# Redesigning a strand-pairing minibinder against an acyl-CoA thioesterase

## The surface and the starting design

The binder covers a surface built from two strand-forming stretches of the target, the loops that extend them, and one face of a nearby helix. Greasy side chains line much of it, with lysines and acidic residues scattered around them. The target is an acyl-CoA thioesterase from Sphingobacteriaceae, and the sequence shown may be only one domain of it. Enzymes of this family split acyl-CoA into a free fatty acid and coenzyme A.

Target sequence: MTLEQRIKDSETRIFKAVFPSDTNHYDTLFGGTAMQLMDEVAFIAATRFTRKKVVTVSSDKIDFNMPIPGGTIIELIGKVTYIGSTSLKVKVEIFIELRL

Starting binder, 90 residues: HELLASSMVHLAILPDGVDVVYRKKIYFDDGTYLQYILGRAYDEERGTFEYYLIKSFFDENNRVLHLKRSDPYYTNETDPEKVLERMLSQ

A model of the two together, with the target as the first chain:
């Protein structure tokens, strides 16, 4: 299996409905909740890629193009972008899937 | 599909059976920091614990500059702070 195929096979998609209980006063997803979801997606992608035990070391500050609105279904996509002997990196991107 | 947000997540690979038992951060004046993550498993053949240290260094923007996992360290010591001190003194 090529590296590119292994990355593709481990790519992880999760869908999340953004309900009012997940949003702040501006009807946007809490930044902490977004980070938790991104960490989960990354953990799953890394586990599927390595088939080994992994531990999250850190997550970069989230780069927001725009706030994540309530009343949506969002898609989180995690993809391995770097693999070392004892470490790896997963890029997680969030897209709007559907506006409710 | 509209891209709303992105992030990079940094992960370490541990041997099976290793659990994280301790995590410590040391911040410097310029906002950079070190993080120590100590993992432990029991090695039945040796009759001792097997410890791994993940040492990472970060810039002031929380971006990892360096990350390394140690070779195993064997001891029956259960206090993770003592184990960390011993591993760092090597």
């Amino acid at each position: 299996m090529t590296l590119e195929q292994r990355i593709k096979d481990s790519e992880t998609r999760i869908f999340k409905a953004v309900f009012p209980s997940d949003t702040n006063h501006y009807d946007t997803l809490f930044g902490g909740t977004a980070m938790q979801l991104m960490d989960e997606v990354a953990f799953i992608a890394a586990t599927r890629f390595t088939r080994k035990k992994v531990v999250t070391v850190s997550s970069d500050k989230i780069d927001f193009n725009m706030p994540i609105p309530g009343g949506t279904i969002i898609e989180l996509i995690g993809k391995v972008t770097y693999i070392g002997s004892t470490s790896l990196k997963v890029k997680v991107e969030i897209f709007i899937e559907l506006r409710l | 599909h509209e891209l709303l947000a992105s992030s990079m997540v940094h992960l370490a690979i541990l041997p099976d059976g290793v659990d994280v038992v301790y995590r410590k951060k040391i911040y410097f004046d310029d906002g950079t920091y070190l993080q120590y993550i100590l993992g432990r498993a029991y090695d039945e053949e040796r009759g001792t614990f097997e410890y791994y240290l993940i040492k990472s260094f970060f810039d002031e923007n929380n971006r990892v500059l360096h990350l390394k996992r140690s070779d195993p360290y064997y001891t029956n010591e259960t206090d993770p702070e003592k184990v960390l001190e011993r591993m760092l003194s090597q």

The binder's first strand, residues 4 to 14, does most of the work. Its backbone hydrogen-bonds on one side to target residues between Lys53 and Met66, and on the other to residues between Thr86 and Ile94. Binder Val9 and Leu11 point greasy side chains at target helix residues Ala42 and Ala46, while binder Ser7 meets target Met38. Later binder strands add contacts around target Val55, Val57 and Thr86.

Both the structures and the verdicts on binding below were computed; none of it was measured at the bench. Each round tested one or more swaps on the template, meaning the best design so far, and the template changed only when a round improved on it.

## Pro15Phe

Binder Pro15 sits in the loop after the first strand, where it only grazed target Lys53. Phenylalanine is larger, flat and aromatic.

Predicted binding was greatly reduced, and the template kept its proline. Phe15 still did no more than graze Lys53, so the contacts do not explain so large a drop.

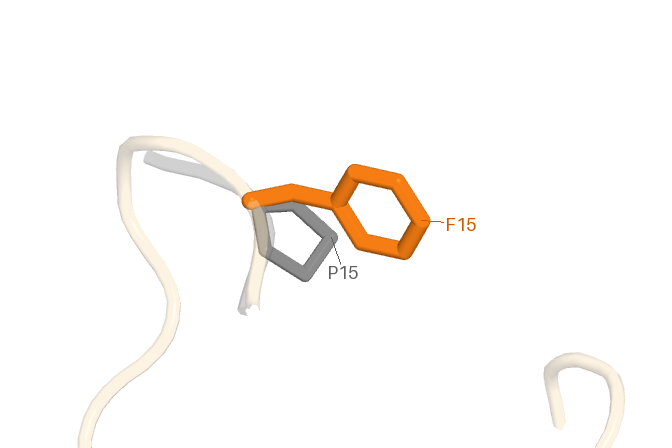
Close-up of Pro15Phe, with the old side chain in gray and the new one in orange; no target residue (these would be blue) is close enough to be drawn. Only one of the repeated predictions is pictured each time, with dashes for its possible hydrogen bonds; some don't hold up in repeat predictions, and the text doesn't count them.

## Leu11Phe + Ala12Leu

Leu11, in the middle of the first strand, packed on target Ala46, Val54, Val55, Thr56 and Val90. Its neighbor Ala12 contributed only backbone hydrogen bonds with target Val55. Both swaps add bulk.

Computed binding went down, and the template stood. Phe11 gained contact with target Ala42, Phe43 and Leu88 but left Val55, and Leu12 reached Thr86. Farther away, binder Ile37 and Leu67 lost their packing on target Val57, and Leu67 also left Ser87. The added bulk may have disturbed those neighbors, though the round cannot say which swap was responsible.

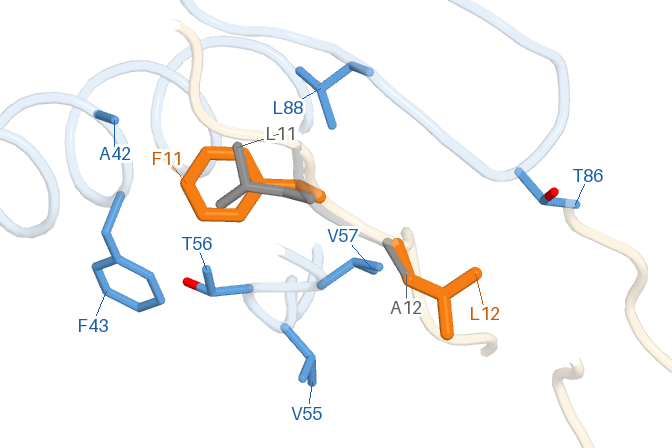
Close-up of Leu11Phe + Ala12Leu, with target Ala42, Phe43, Val55, Thr56, Val57, Thr86 and Leu88.

## Met8Ala

Met8, also on the first strand, laid its long side chain against target Asp60, Lys89, Val90 and Lys91, while its backbone bonded with Asp60. Alanine removes most of that side chain.

Predicted binding was essentially unchanged, so the template was not replaced. Ala8 kept the backbone pairing and some packing on Lys89. Methionine's extra contacts, made largely with charged residues, probably counted for little.

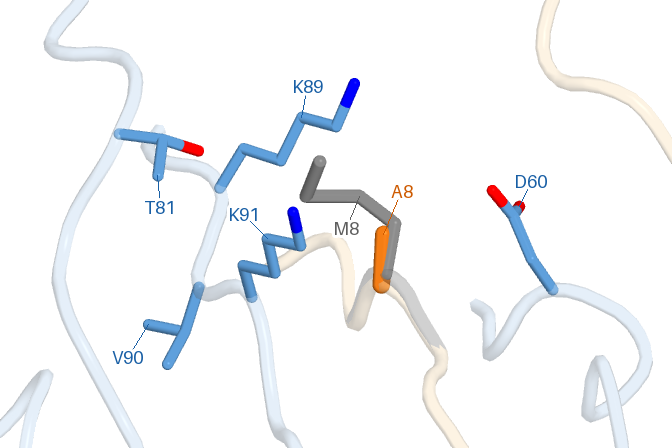
Close-up of Met8Ala, with target Asp60, Thr81, Lys89, Val90 and Lys91.

## Ile54Tyr

Ile54 lies on the binder's fourth strand, at the fringe of the interface, and was only loosely in touch with target Val55 and Val57.

The swap left computed binding about where it was, and the template stayed. Tyr54 made only slight contact with target Thr86, while binder Arg63 formed a new salt bridge with target Asp60. A side chain this peripheral probably has little influence either way.

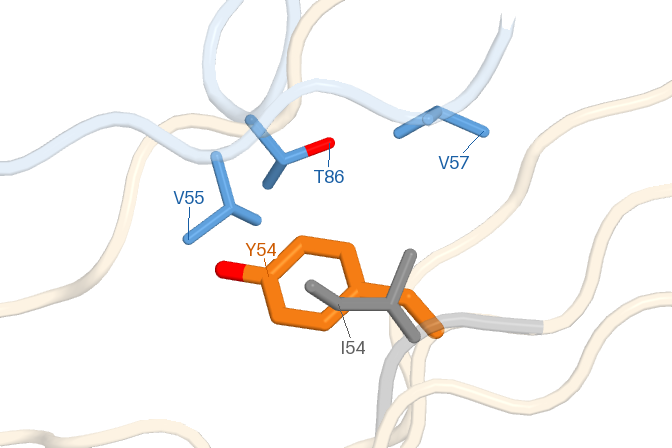
Close-up of Ile54Tyr, with target Val55, Val57 and Thr86.

## Leu4Ser

Leu4 opens the first strand. Its backbone paired with target Asn65, Met66 and Ile94, and its side chain packed on Met66, Ile68, Ile94, Phe95 and Ile96. Serine is small and polar.

Predicted binding did not move appreciably, and Leu4 remained in the template. Ser4 kept the backbone pairing, and its side chain hydrogen-bonded to the backbone of Met66, but it packed only on Ile68 and Ile96. The new polar contact may have offset the lost greasy ones.

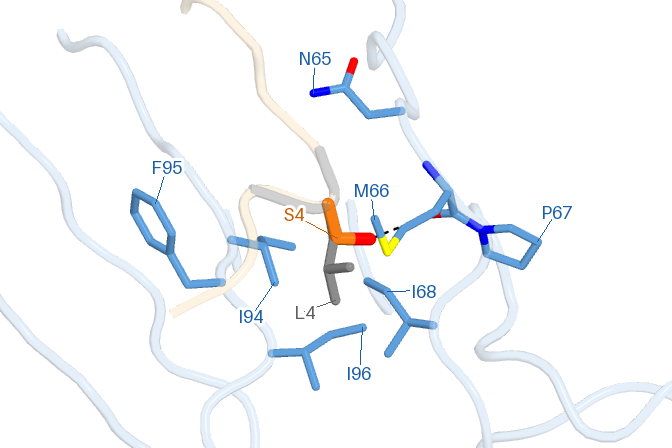
Close-up of Leu4Ser, with target Asn65, Met66, Pro67, Ile68, Ile94, Phe95 and Ile96.

## Leu3Asn

Just before the strand, Leu3 bonded through its backbone to target Asn65 and rested its side chain on Glu93 and Phe95. Asparagine is similar in size but polar.

Computed binding held steady; the template was retained. Asn3 preserved the backbone bond and the contact with Phe95, and its side chain hydrogen-bonded to Glu93. Trading greasy contact for a polar one beside an acidic residue seems to have come out even.

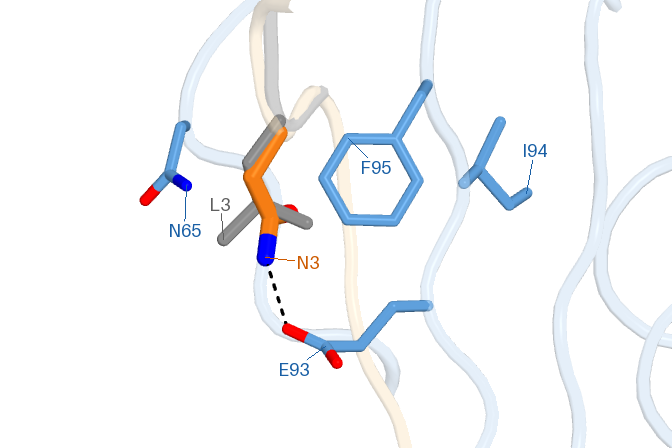
Close-up of Leu3Asn, with target Asn65, Glu93, Ile94 and Phe95.

## Val9Thr + Asp19Glu

Val9 packed on target Ala42 and paired through its backbone with Val90. Asp19, on the binder's second strand, formed a salt bridge with target Lys53.

Predicted binding was unchanged within the resolution of the comparison, and the template carried on. Thr9 still packed on Ala42 and added a hydrogen bond to Ser59. Glu19 lost the salt bridge and had no steady target contact. Nearby, Val18 lost its backbone bond to Lys53, and His10 its bond to Asp60. Gains and losses may have cancelled, but the pair cannot be untangled.

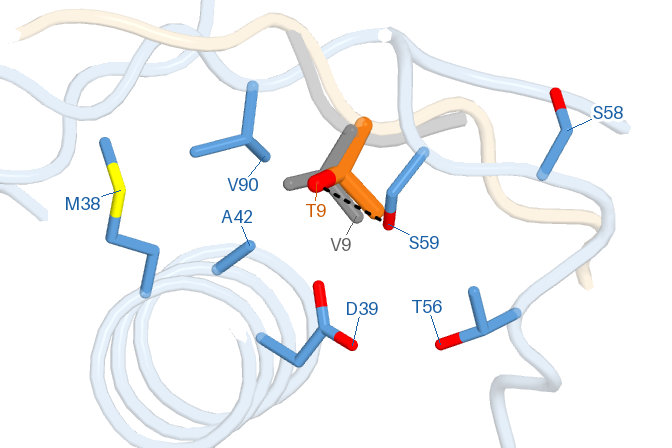
Close-up of Val9Thr, with target Met38, Asp39, Ala42, Thr56, Ser58, Ser59 and Val90.

## Glu2Leu + Leu3Asp

Glu2 paired by backbone with target Ile96 and formed a salt bridge with Arg99. Leu3 still had the contacts with Asn65, Glu93 and Phe95 described earlier.

The two swaps together made no real difference to computed binding, and neither was kept. Leu2 exchanged the salt bridge for packing on Ile96. Asp3 gained a side-chain hydrogen bond to Asn65 but brought its negative charge close to Glu93. The favorable and unfavorable changes may simply have balanced.

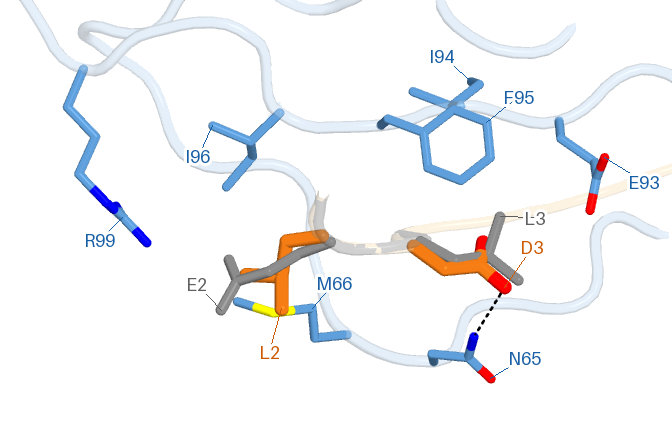
Close-up of Glu2Leu + Leu3Asp, with target Asn65, Met66, Glu93, Ile94, Phe95, Ile96 and Arg99.

## Ser6Met + Arg69Lys

Ser6 paired by backbone with target Asp63 and touched Glu93. Arg69, on the fifth strand, packed on target Thr86.

Predicted binding was reduced, so the template stayed as it was. Met6 kept the pairing and spread over Lys91 and Glu93, while Lys69 all but let go of Thr86. Binder Ile37 also lost Val57, and Leu67 lost Ser87. A greasy chain among charged residues gains little, which may be part of the reason, but the lysine could equally be at fault.

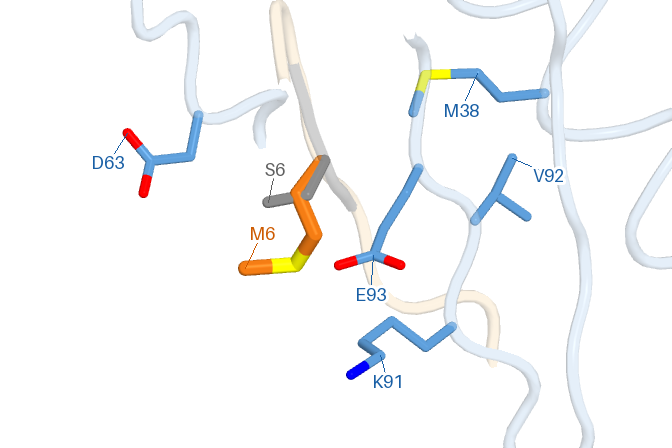
Close-up of Ser6Met, with target Met38, Asp63, Lys91, Val92 and Glu93.

## Ser7Asn + Ala12Trp

Ser7 packed on target Met38 and Ile62, paired by backbone with Val92, and used its side chain to hydrogen-bond to the backbone of Asp60. Ala12 again offered only its backbone pairing with Val55.

Computed binding went down, and both original residues were kept. Asn7 held its packing but lost the bond to Asp60, while Trp12 packed on Thr86. Binder Leu67 came away from Val57 and Ser87, even as Asn61 and Arg63 picked up contacts with Lys61 and Asp63. Tryptophan's size may have pushed neighbors aside, but this round alone cannot assign the loss.

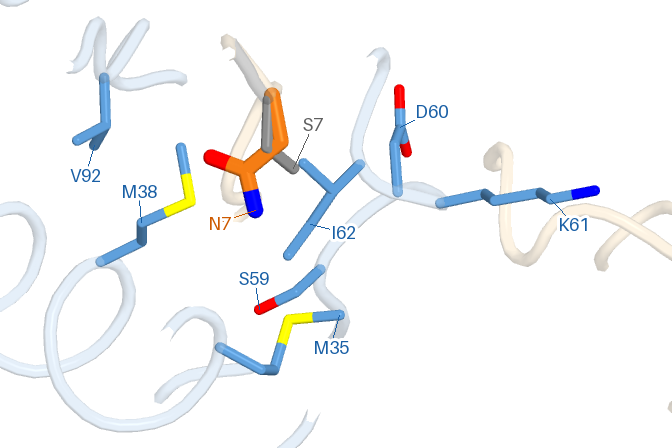
Close-up of Ser7Asn, made alongside Ala12Trp, with target Met35, Met38, Ser59, Asp60, Lys61, Ile62 and Val92.

## Asp16Asn

Asp16 shares the loop after the first strand with Pro15. Despite its negative charge, it only skimmed target Lys52 and Lys53. Asparagine has nearly the same shape without the charge.

Predicted binding was improved, and Asn16 entered the template. Its side chain hydrogen-bonded to the backbone of target Arg51 and Lys53 and packed on Lys52. Those polar contacts probably outweigh any loose attraction between the aspartate and the lysines.

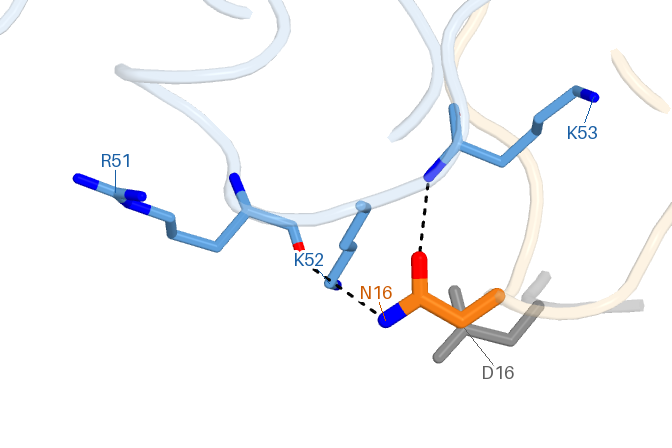
Close-up of Asp16Asn, with target Arg51, Lys52 and Lys53.

## Ser7Tyr

With Asn16 in place, position 7 was changed again. Ser7 had the same contacts as before: Met38, Ile62, the backbone of Asp60, and pairing with Val92. Tyrosine is far larger.

Computed binding fell, and Ser7 was retained. This happened even though Tyr7 touched more of the target, including Met35, Asp39, Ser59 and Lys61, and hydrogen-bonded to Asp39 and Ser59. It gave up serine's bond to the Asp60 backbone, and neighbors Ser6 and His10 lost contacts with Glu93 and Asp60. The site may be too tight for such a bulky ring.

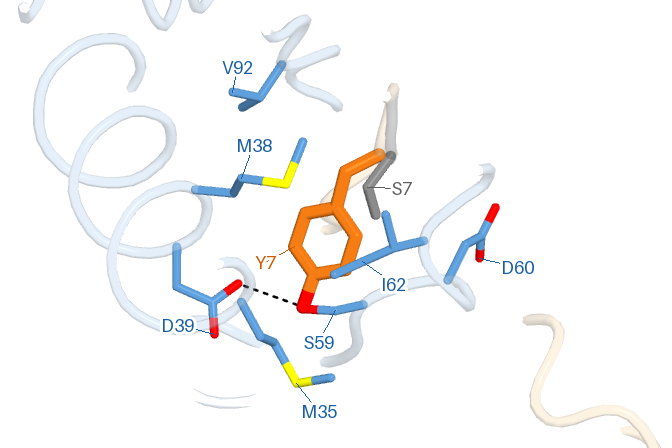
Close-up of Ser7Tyr, with target Met35, Met38, Asp39, Ser59, Asp60, Ile62 and Val92.

## Leu11Ile + Asn16Asp

Leu11 still packed on Ala46, Val54, Val55, Thr56 and Val90. The second swap returned position 16 to aspartate, giving up asparagine's contacts with Arg51, Lys52 and Lys53.

Predicted binding was reduced, leaving the template with Leu11 and Asn16. Ile11 touched Ala42 and Leu88 but lost Val55, Thr56 and Val90, and Asp16 again only brushed Lys52. The lost hydrogen bonds at position 16 probably account for some of the drop; isoleucine's share is unknown.

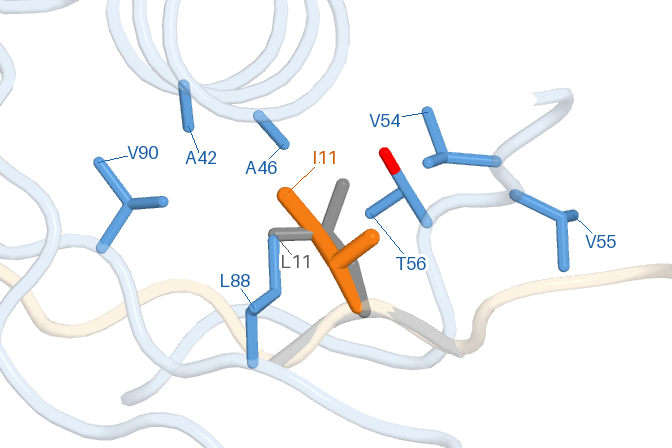
Close-up of Leu11Ile, with target Ala42, Ala46, Val54, Val55, Thr56, Leu88 and Val90.

## Ser7Asn

Here the asparagine was tried on its own. Ser7's side-chain bond to the Asp60 backbone and its packing on Met38 and Ile62 were again at stake.

There was no meaningful change in computed binding, and the template kept serine. Asn7 preserved all of those contacts and added packing on Asp60. A modest polar side chain appears to fit here, which makes Trp12 the likelier culprit in the earlier pairing, although that round used a different template.

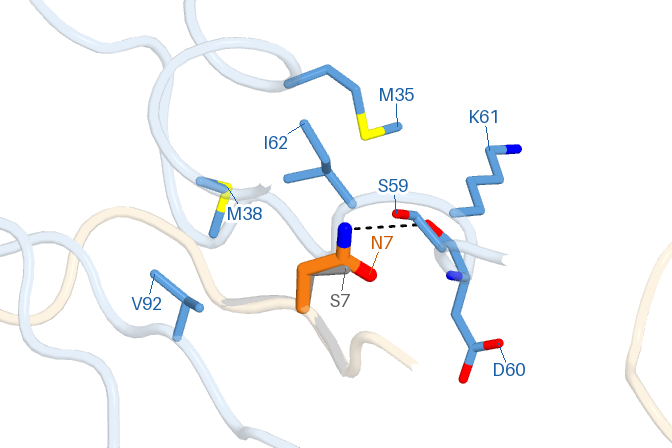
Close-up of Ser7Asn, with target Met35, Met38, Ser59, Asp60, Lys61, Ile62 and Val92.

## Ile37Lys

Ile37, on the binder's third strand, made light contact with target Thr56 and Val57 in this template. Lysine brings length and a positive charge.

Predicted binding was unaffected, and isoleucine remained. Lys37's side chain hydrogen-bonded to the backbone of Thr56, while neighboring Gln35 lost its bond to the backbone of Val57. One polar contact may have paid for the other.

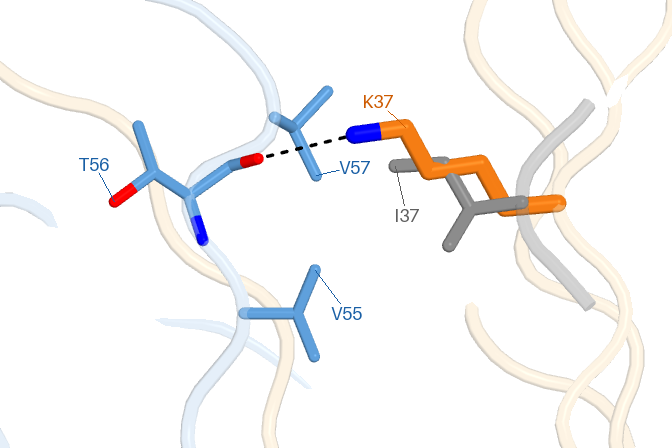
Close-up of Ile37Lys, with target Val55, Thr56 and Val57.

## Leu3Met

Leu3 came up once more, with its backbone bond to Asn65 and its packing on Glu93 and Phe95. Methionine is also greasy but more flexible.

Computed binding stayed level, and so did the template. Met3 reproduced every one of those contacts, as might be expected from so similar a side chain.

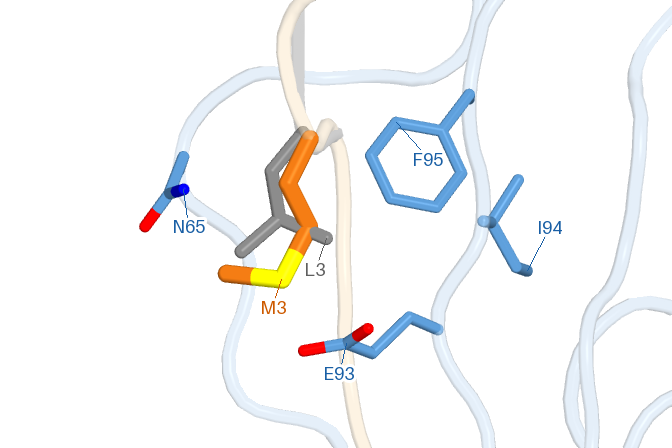
Close-up of Leu3Met, with target Asn65, Glu93, Ile94 and Phe95.

## Leu4Ile

Leu4's broad packing, from Met66 to Ile96, was tested with a side chain of the same size but a different branching pattern.

The swap brought no discernible shift in predicted binding, and leucine stayed. Ile4 kept all the packing and lost only the backbone bond with Met66. Equal greasy bulk probably explains the near tie.

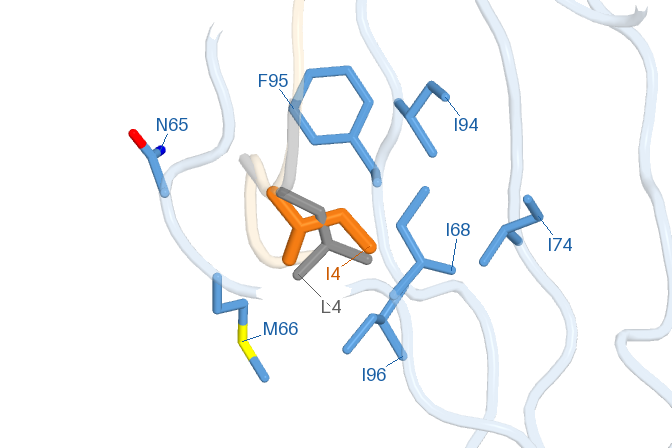
Close-up of Leu4Ile, with target Asn65, Met66, Ile68, Ile74, Ile94, Phe95 and Ile96.

## Met8Glu + Phe58Asn

Met8 packed on Asp60, Lys89 and Lys91. Phe58, on the fourth strand, packed on target Ser58. Both swaps replace a greasy side chain with a polar one.

Computed binding went up, and both entered the template. Glu8 hydrogen-bonded to Thr81 and packed on Lys89, though its charge sat near that of Asp60. Asn58 hydrogen-bonded to Ser58. Binder Arg23, Asn61 and Asn62 also gained hydrogen bonds, while His10 lost its bond to Asp60. Polar side chains probably suit these polar surroundings better, but the credit cannot be divided between the two.

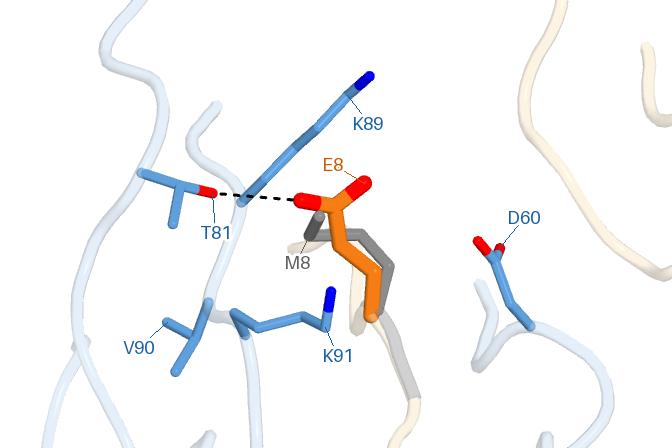
Close-up of Met8Glu, with target Asp60, Thr81, Lys89, Val90 and Lys91.

## Leu3Ala

Leu3 still held its backbone bond to Asn65 and its packing on Glu93 and Phe95. Alanine trims the side chain to a stub.

Predicted binding was unchanged, and Leu3 stayed. Ala3 kept all three contacts, although neighboring Leu4 lost its packing on Ile94. The backbone bond, which does not depend on the side chain, may matter most here.

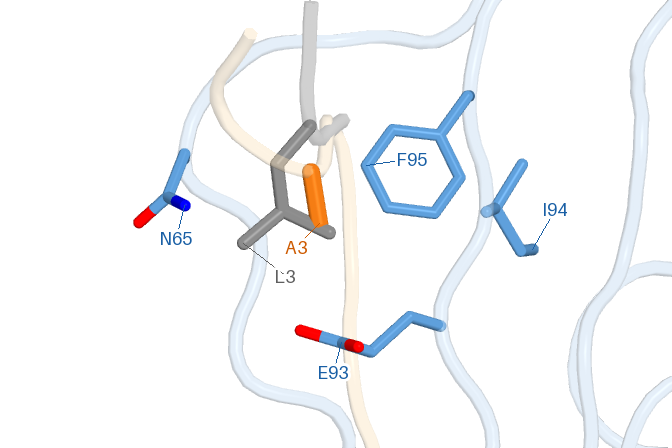
Close-up of Leu3Ala, with target Asn65, Glu93, Ile94 and Phe95.

## The overall best

The template after the Met8Glu + Phe58Asn round was the best design overall. It differs from the start by those two swaps and Asp16Asn, and its predicted binding is better than the starting design's.

Final binder: HELLASSEVHLAILPNGVDVVYRKKIYFDDGTYLQYILGRAYDEERGTFEYYLIKSFNDENNRVLHLKRSDPYYTNETDPEKVLERMLSQ

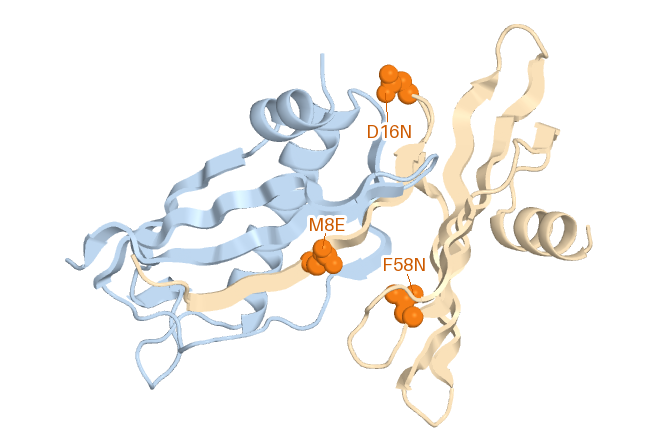
The whole final complex, with the target in pale blue, the binder in pale orange, and the side chains that differ from the start as orange spheres.

## What this target wants from a binder

The predictions favor a first strand that pairs by backbone with both target stretches, as it does throughout the final model. At its center, position 11 is best left as leucine, facing Ala46, Val54 and Val90; phenylalanine and isoleucine both appeared in weaker designs, though each came with a second swap. Position 12 seems to want a small residue, since both designs with a bulky one there lost ground, again in company.

Position 7 calls for a small or modest polar side chain that can reach the backbone of Asp60. Serine and asparagine did equally well, while tyrosine lost out despite its extra contacts. More contact is not automatically better.

Position 16 gives the clearest gain: asparagine, bonded to the backbone of Arg51 and Lys53, is favored over aspartate. Next to it, proline should stay and phenylalanine should be avoided, even though the contacts do not show why.

At position 8, alanine matched methionine, and glutamate appeared in a better design together with Asn58. Polar groups near Thr81, Lys89 and Ser58 are therefore worth trying, without assuming that either swap suffices alone.

Positions 3 and 4 tolerate both greasy and polar side chains as long as the backbone pairing largely holds, and positions 37 and 54 were similarly forgiving. Effort is better spent on the strand's center and the loop that follows it.